Changing a nanobody against ArsD, one design at a time

The target is the arsenite efflux transporter metallochaperone ArsD, from bacteria.

Target sequence: MSKVSLYEPAMCCDTGVCGPGVDTELLRVSSIIQTLEKTDGVEVERFNLTGNPGAFVENAKIGELLQSKGADILPVVLLDGEIVKMAGYPSNEEFSVYTGINFSEGKKEQQANNCCSPSSGCC

Starting nanobody, numbered straight along the chain: EVQLVESGGGLVQPGGSLRLSCAASGSIGIILRQAWYRQAPGKGRELVAGISRSGRTFYADSVKGRFTISRDNAKNTLYLQMNSLRPEDTAVYYCAFLIYSEETGEYYLYWGQGTLVTVSS

Co-folded model of the target and the binder:
């Protein structure tokens, strides 16, 4: 079993900033996380500073990184408790090498389906 | 900096075998994962096989039972034994190493230049 843990910076959607500058990288990563959540043999978790501040304190490696290097090292990815990525989201190929699951190039992110809502805690 | 060089590709008949090698050179930091990918004409690059730092292997469904990934840690060399080859295995094969660089403090997925495998009668 592979365990992938994603620690993300504070997440807040500003009101009205959902135009052509939608963050397609976050859409891509969310799609990958959803796929991993449905996959046997892979455990995935996702934490951000806004919604899950306790997770950043509970993990000593993450806490030490934040204290010594600041929040600019986020996002951070752990694979089986070991750091494999800092200061950026993994590519499809990197997620594939972490998990053994192919994430094909070529999916297009054509529009924002992930508009923030007050109930989601995004803002 | 790390350089990866693949070798062992070529033309082979259906049902045949090839063994690919990937040699790493340069300032090799800590190798976290190693993998083989392939890219067929007109398609995206896909994972074929991988091996973890501890030696656990994983394979794409299309190659399970036919391909075997292995490595020689003393030589920093990754191998792919390909048996029972089929025309659909025709692709450029790339090795990839996920490496932590102690010099930069950064994580990189390094790629080789690729080696062509053609399976045709």
């Amino acid at each position: 079993m592979s365990k992938v843990s994603l620690y993300e910076p504070a997440m807040c959607c500003d009101t009205g900033v959902c135009g052509p500058g939608v963050d397609t990288e976050l859409l891509r990563v969310s799609s990958i996380i959803q796929t991993l959540e449905k996959t046997d043999g892979v455990e995935v978790e996702r934490f951000n500073l806004t919604g899950n501040p306790g997770a950043f304190v509970e993990n000593a490696k993450i806490g030490e990184l934040l204290q010594s290097k600041g929040a600019d090292i986020l996002p951070v990815v752990l694979l089986d408790g070991e750091i494999v990525k800092m200061a950026g989201y993994p590519s499809n190929e990197e997620f594939s090498v972490y998990t053994g699951i192919n994430f094909s190039e070529g999916k297009k992110e054509q529009q924002a389906n992930n508009c923030c809502s007050p109930s989601s805690g995004c803002c | 900096e790390v350089q990866l060089v693949e070798s062992g590709g070529g033309l082979v008949q259906p049902g045949g075998s090839l063994r690919l090698s990937c040699a790493a050179s340069g300032s090799i930091g800590i190798i976290l994962r190693q993998a083989w990918y392939r890219q067929a004409p007109g398609k995206g690059r896909e994972l074929v096989a991988g091996i973890s730092r501890s030696g656990r292997t994983f394979y794409a469904d299309s190659v399970k039972g036919r391909f075997t990934i292995s490595r020689d840690n003393a030589k920093n060399t990754l191998y792919l034994q390909m048996n029972s080859l089929r025309p659909e295995d025709t692709a450029v094969y790339y090795c990839a190493f996920l490496i932590y660089s102690e010099e930069t403090g950064e994580y990189y997925l390094y790629w080789g230049q690729g080696t062509l495998v053609t399976v045709s009668s």

Nobody has measured binding for any of these designs; the structures and the effects described here all come from a structure prediction model.

The first design made one change, Tyr107 to Met, in the nanobody's CDR3. It scored far below the baseline, here the starting nanobody, and is expected to reduce affinity strongly. Tyr107 had packed against Ile83, Val84, Lys85 and Met86 of the target, a mostly greasy strand. With Met there, the model no longer settled on a trustworthy arrangement of the two proteins, so there are no new contacts to read. Met is also hydrophobic, so the likely loss is the aromatic ring.

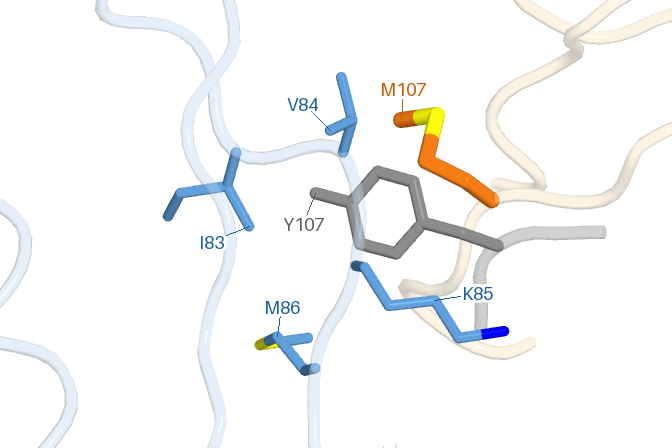
Close-up of Tyr107 to Met, with the old side chain in gray, the new one in orange, and the target's Ile83, Val84, Lys85 and Met86 in blue. The close-ups each come from a single predicted structure, whose polar contacts are dashed; a bond that most other predictions lack is treated as absent in the text.

Next came Glu106 to Leu, the neighboring CDR3 position, again on the starting nanobody. This design scored far above the baseline and is expected to enhance affinity, so it became the new baseline. Glu106 had made no lasting contact with the target, whereas Leu106 packed against the target's Met86. Swapping a charged side chain for a greasy one beside a methionine probably helped. Nearby contacts moved too: the binder's Tyr107 picked up the target's Glu82 and let go of Ile83, and Arg33 gained a hydrogen bond to Ser2.

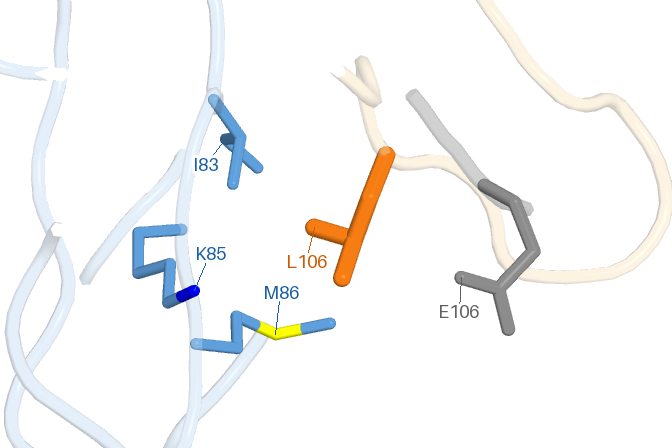
Close-up of Glu106 to Leu, with the target's Ile83, Lys85 and Met86.

With Leu106 in place, Tyr107 to Met was tried a second time. The score again fell far below the baseline, and the change is expected to reduce affinity. Tyr107 now packed against the target's Glu82 and Val84, and once more the Met version gave no arrangement the model trusted. The greasy neighbor at 106 did not make up for the missing tyrosine, which fits the idea that the ring matters.

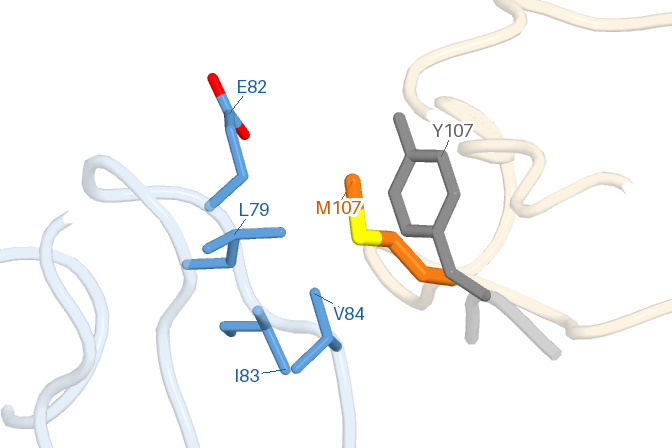
Close-up of Tyr107 to Met in the Leu106 background, with the target's Leu79, Glu82, Ile83 and Val84.

The following design carried three changes: Leu32 to Lys in CDR1, Phe58 to Ile in CDR2 and Tyr107 to Asn in CDR3. It scored far below the baseline, and a large drop in affinity is expected. Before, Leu32 packed against the target's Leu79 and Glu82, Phe58 against Gly100, and Tyr107 against Glu82 and Val84. Afterwards the model could not place the binder with confidence. Asn107 is small and has no ring, a plausible part of the problem, but the three changes came together and the blame can't be divided.

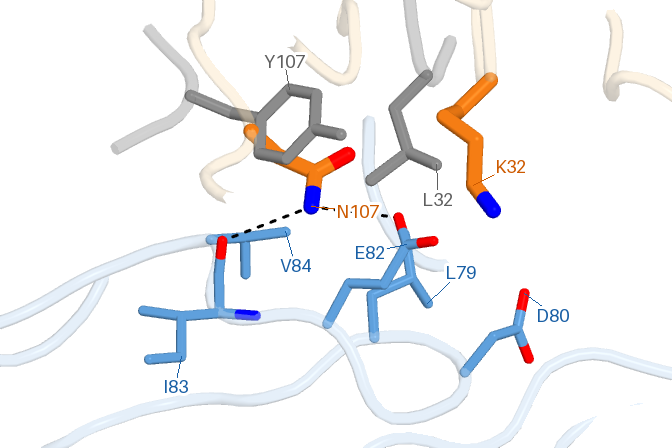
Close-up of Tyr107 to Asn and Leu32 to Lys, with the target's Leu79, Asp80, Glu82, Ile83 and Val84.

Leu106 to Met was then tested by itself. It scored above the baseline, is expected to enhance affinity further, and was carried forward as the new baseline. Both side chains packed against the target's Met86, so the gain may come from methionine being longer and more flexible while staying greasy. Around it, the binder's Leu98 touched Val84 and Tyr107 reached Ile83 and Lys85. In exchange, Arg33 gave up its hydrogen bond to Ser2 and its salt bridge with Asp80, both on the target.

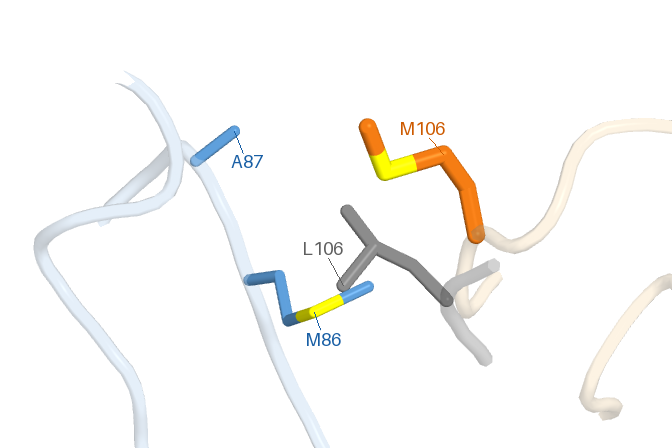
Close-up of Leu106 to Met, the old binder laid onto the new pose, with the target's Met86 and Ala87.

On that Met106 baseline, one design combined Leu32 to Asn, Phe58 to His and Tyr107 to Pro. It scored below the baseline, a plain step down rather than a collapse, and is expected to reduce affinity. Asn32 formed a hydrogen bond to the target's Glu82, where Leu32 had only grazed Ile83 and Val84, and His58 still packed against Gly100. Position 107 shrank most: Tyr had covered Ile83, Val84, Lys85 and Met86, while Pro kept only Val84. The binder's Arg33 also lost its hydrogen bonds to the backbone of Val97 and Tyr98. Proline's smaller, ringless side chain may account for some of the loss, though no single change can be held responsible.

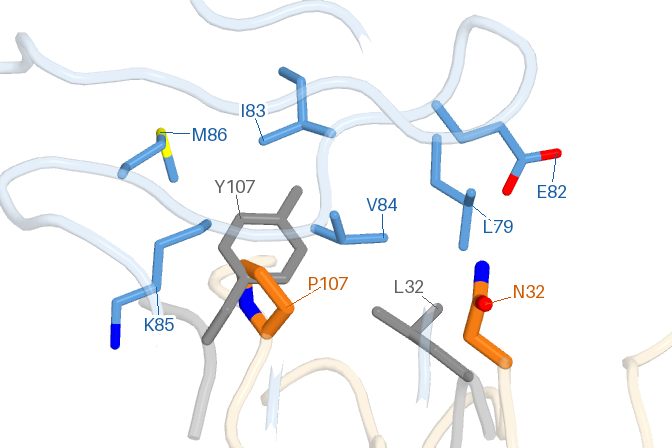
Close-up of Tyr107 to Pro and Leu32 to Asn, with the target's Leu79, Glu82, Ile83, Val84, Lys85 and Met86.

Leu32 to Asp was next, as a single change. This design landed far below the baseline and is expected to reduce affinity strongly. Leu32 had been a marginal contact, and Asp32 did little more than graze the target's Leu79. Elsewhere, Tyr107 lost Lys85 and Met86, and Arg33 traded its hydrogen bond to the backbone of Val97 for links to Ser2 and Asp80. A likely reason is charge: this side of the target already carries the acidic Asp80 and Glu82, a poor setting for another negative group.

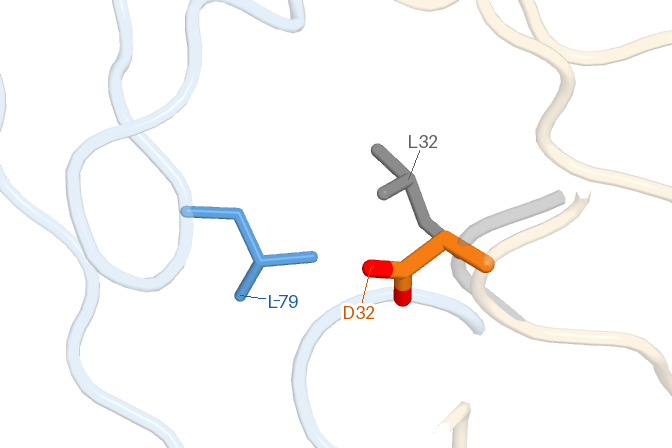
Close-up of Leu32 to Asp, the old binder laid onto the new pose, with the target's Leu79.

Another triple followed: Leu32 to Asn, Ser52 to Ala in CDR2 and Tyr108 to Val in CDR3. It scored above the baseline, is expected to enhance affinity, and became the new baseline. The direct contacts say little about why. Asn32 only grazed the target's Leu79, and positions 52 and 108 had no lasting contact before or after. The visible gains were at other binder residues: Arg33 and Arg56 each formed a hydrogen bond to Ser2, and Met106 added Ile83. Some contacts disappeared as well, including Leu98 with Val84. Which of the three changes helped remains unknown.

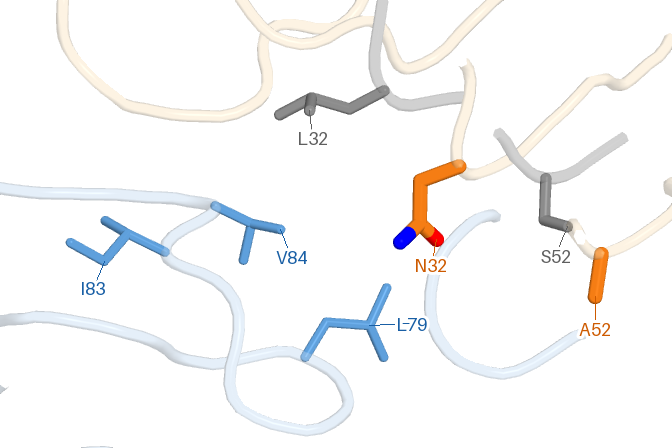
Close-up of Leu32 to Asn and Ser52 to Ala, with the target's Leu79, Ile83 and Val84.

Arg33 to Tyr, in CDR1, was tried on this baseline. It scored far below, and a large loss of affinity is expected. Arg33 had been among the busiest binder residues, with hydrogen bonds to Ser2 and to the backbone of Val97 and Tyr98, plus packing against Val97. With Tyr33 the model found no dependable arrangement. Tyrosine lacks arginine's positive charge and probably can't replace that set of bonds.

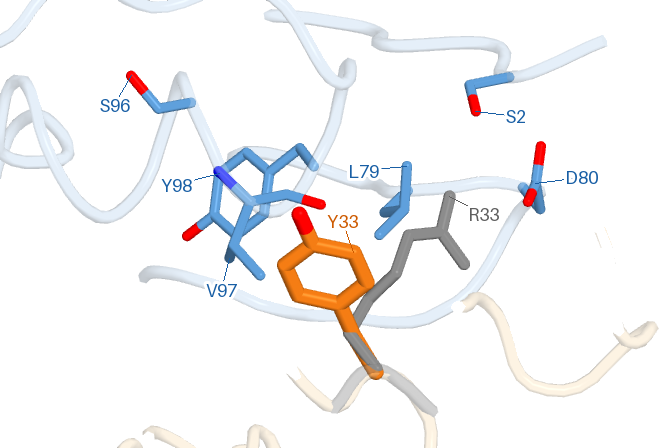
Close-up of Arg33 to Tyr, the variant laid onto the earlier design's pose, with the target's Ser2, Leu79, Asp80, Ser96, Val97 and Tyr98.

Tyr107 to Arg scored far below the baseline and is expected to reduce affinity. On paper the contacts looked fine: Arg107 kept the packing against the target's Glu82 and Val84 and the backbone-to-backbone hydrogen bond with Ile83, and added a hydrogen bond to the backbone of Leu79. The contacts therefore don't explain the drop. They do show that keeping a residue's list of neighbors doesn't guarantee keeping its value.

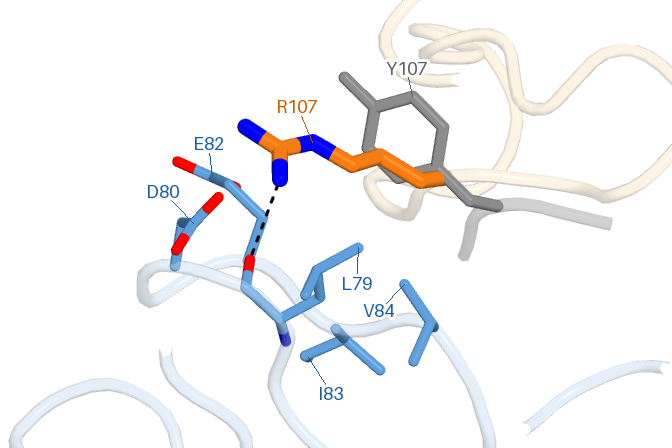
Close-up of Tyr107 to Arg, with the target's Leu79, Asp80, Glu82, Ile83 and Val84.

Phe58 to Leu, a single change in CDR2, also scored far below the baseline, with a strong reduction in affinity expected. Both side chains packed against the target's Gly100. Since leucine is greasy too, the missing aromatic ring is the likeliest difference. The rest of the interface shifted: Arg33 lost its hydrogen bond to the backbone of Val97, Tyr37 moved from Glu93 to Ser96 and Val97, and Leu47 lost Ser96.

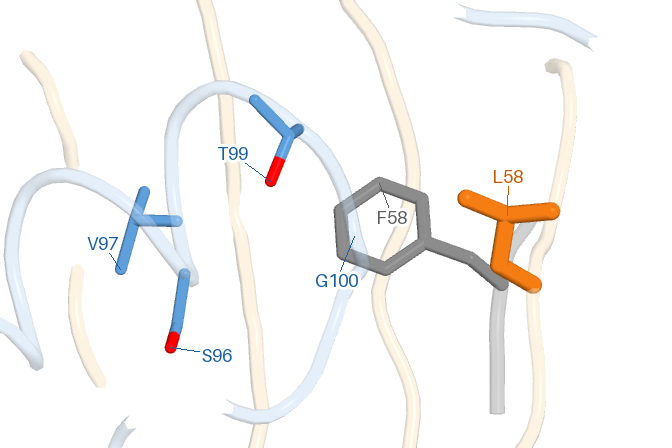
Close-up of Phe58 to Leu, with the target's Ser96, Val97, Thr99 and Gly100.

One design joined Asn32 to Arg, Thr104 to Ile in CDR3 and Tyr107 to Val. It fell far below the baseline and is expected to reduce affinity. Arg32 gained a salt bridge with the target's Glu82, and Val107 kept Tyr107's listed contacts with Glu82, Ile83 and Val84. Thr104 had only brushed Met86, and Ile104 made no steady contact. Against that, Met106 swapped Met86 for Val84, and Arg33 and Arg56 each lost a hydrogen bond. The new salt bridge evidently did not rescue the set, and the changes can't be separated.

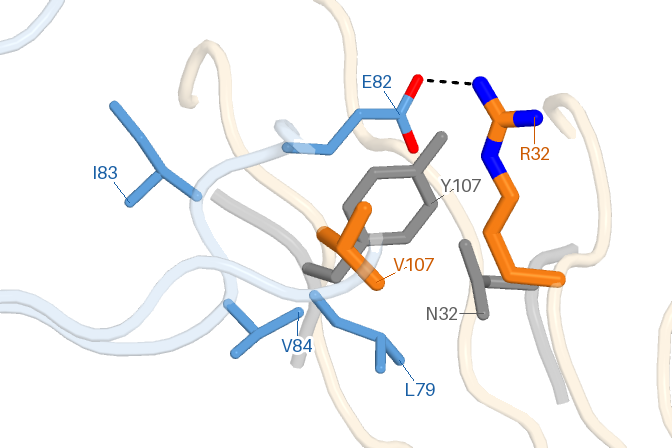
Close-up of Tyr107 to Val and Asn32 to Arg, with the target's Leu79, Glu82, Ile83 and Val84.

Phe58 to Gln, Thr104 to Ala and Tyr107 to Ser were made together. This design scored below the baseline, a plain loss but not a drastic one, and is expected to reduce affinity. Gln58 still packed against the target's Gly100 and added a hydrogen bond to the backbone of Thr99. Ala104 touched Met86 as lightly as Thr104 had. Ser107 kept the backbone bond with Ile83 and the packing on Val84 but lost Glu82, as might be expected of so small a side chain. How much each change cost is unclear.

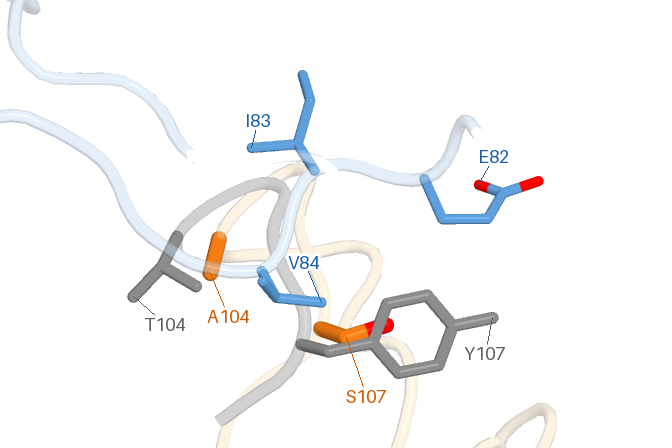
Close-up of Tyr107 to Ser and Thr104 to Ala, with the target's Glu82, Ile83 and Val84.

The next combination was Phe58 to Thr, Met106 to Leu and Tyr107 to Trp. It scored far below the baseline, and affinity is expected to fall sharply. Trp107 kept every contact of Tyr107 and added packing on the target's Ile83. Thr58 still packed against Gly100, without a ring, while Leu106 lost Lys85. Arg33 again lost its bond to the backbone of Val97. An aromatic residue at 107 was not enough to save this set, though the other two changes may be what sank it.

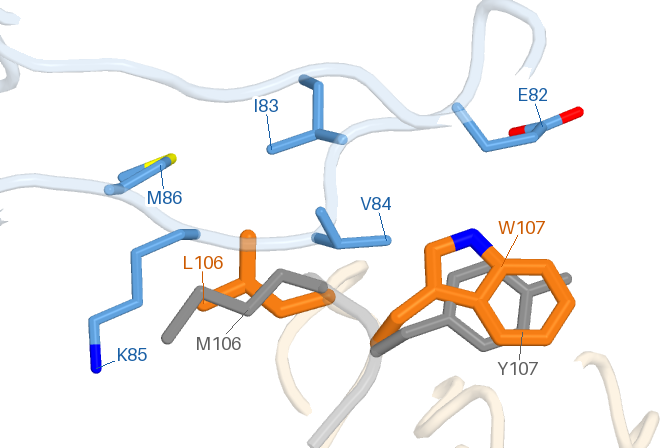
Close-up of Tyr107 to Trp and Met106 to Leu, with the target's Glu82, Ile83, Val84, Lys85 and Met86.

Arg33 to Met, Arg56 to Gln and Met106 to Tyr came as another trio. The score was far below the baseline, and a strong reduction in affinity is expected. The two arginines had both held the target's Ser2, and Met106 had packed against Ile83, Lys85 and Met86. None of this could be traced afterwards, because the model offered no reliable placement. Losing Arg33's charge and hydrogen bonds is a likely contributor, but not one this trio isolates.

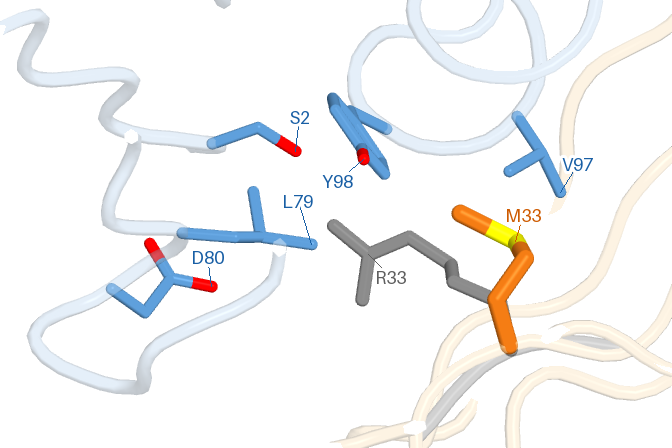
Close-up of Arg33 to Met, the variant laid onto the earlier design's pose, with the target's Ser2, Leu79, Asp80, Val97 and Tyr98.

Asn32 to Gly was made alone. It scored far below the baseline and is expected to reduce affinity. Asn32 had only grazed the target's Leu79, and Gly32, with no side chain, lost even that. Such a faint contact doesn't account for so large a drop, and the other recorded shifts were small gains by Arg33 and Tyr37.

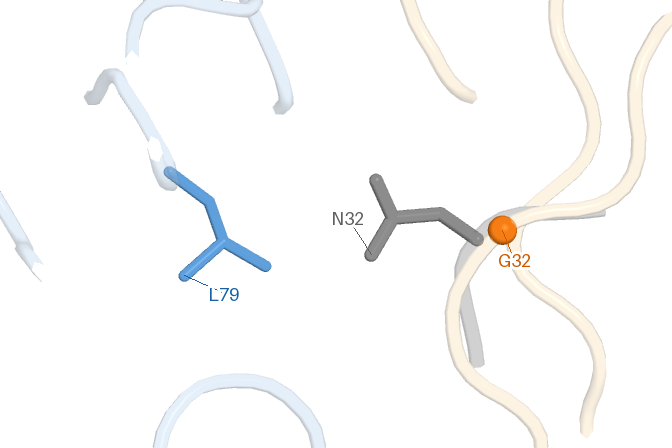
Close-up of Asn32 to Gly, with the target's Leu79.

The best design overall is therefore the one with Asn32, Ala52, Met106 and Val108, which scored far above the starting nanobody.

Final sequence: EVQLVESGGGLVQPGGSLRLSCAASGSIGIINRQAWYRQAPGKGRELVAGIARSGRTFYADSVKGRFTISRDNAKNTLYLQMNSLRPEDTAVYYCAFLIYSEETGMYVLYWGQGTLVTVSS

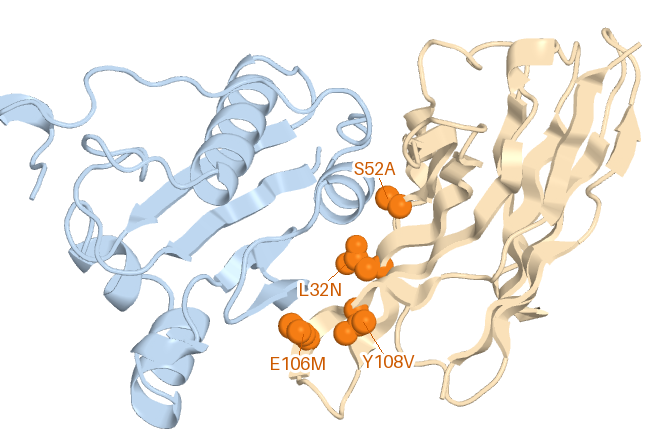
The whole final complex, target in pale blue and binder in pale orange, with the side chains that differ from the start as orange spheres.

As for what this target wants, the predictions favor a greasy, flexible side chain at binder position 106, over the target's Ile83, Lys85 and Met86: Met scored above Leu, and Leu far above Glu. They favor keeping Tyr at 107, beside Glu82, Ile83 and Val84. Met and Arg each failed there alone, and every set that replaced Tyr107 lost ground. Arg33 looks essential for reaching Ser2 and the backbone of Val97 and Tyr98; Tyr failed alone, and Met failed in a trio. Phe58 suits Gly100 better than Leu does, and the sets with Ile, His, Gln or Thr there all scored lower, for reasons that remain mixed. At 32, Asn is the best choice so far, but its benefit was never isolated. Gly there, and Asp in place of the earlier Leu, are best avoided, and the sets with Lys or Arg did no better. Tyr37, Leu47, Leu98, Leu109 and Trp111 also line the predicted interface, but none was changed, so their importance is untested.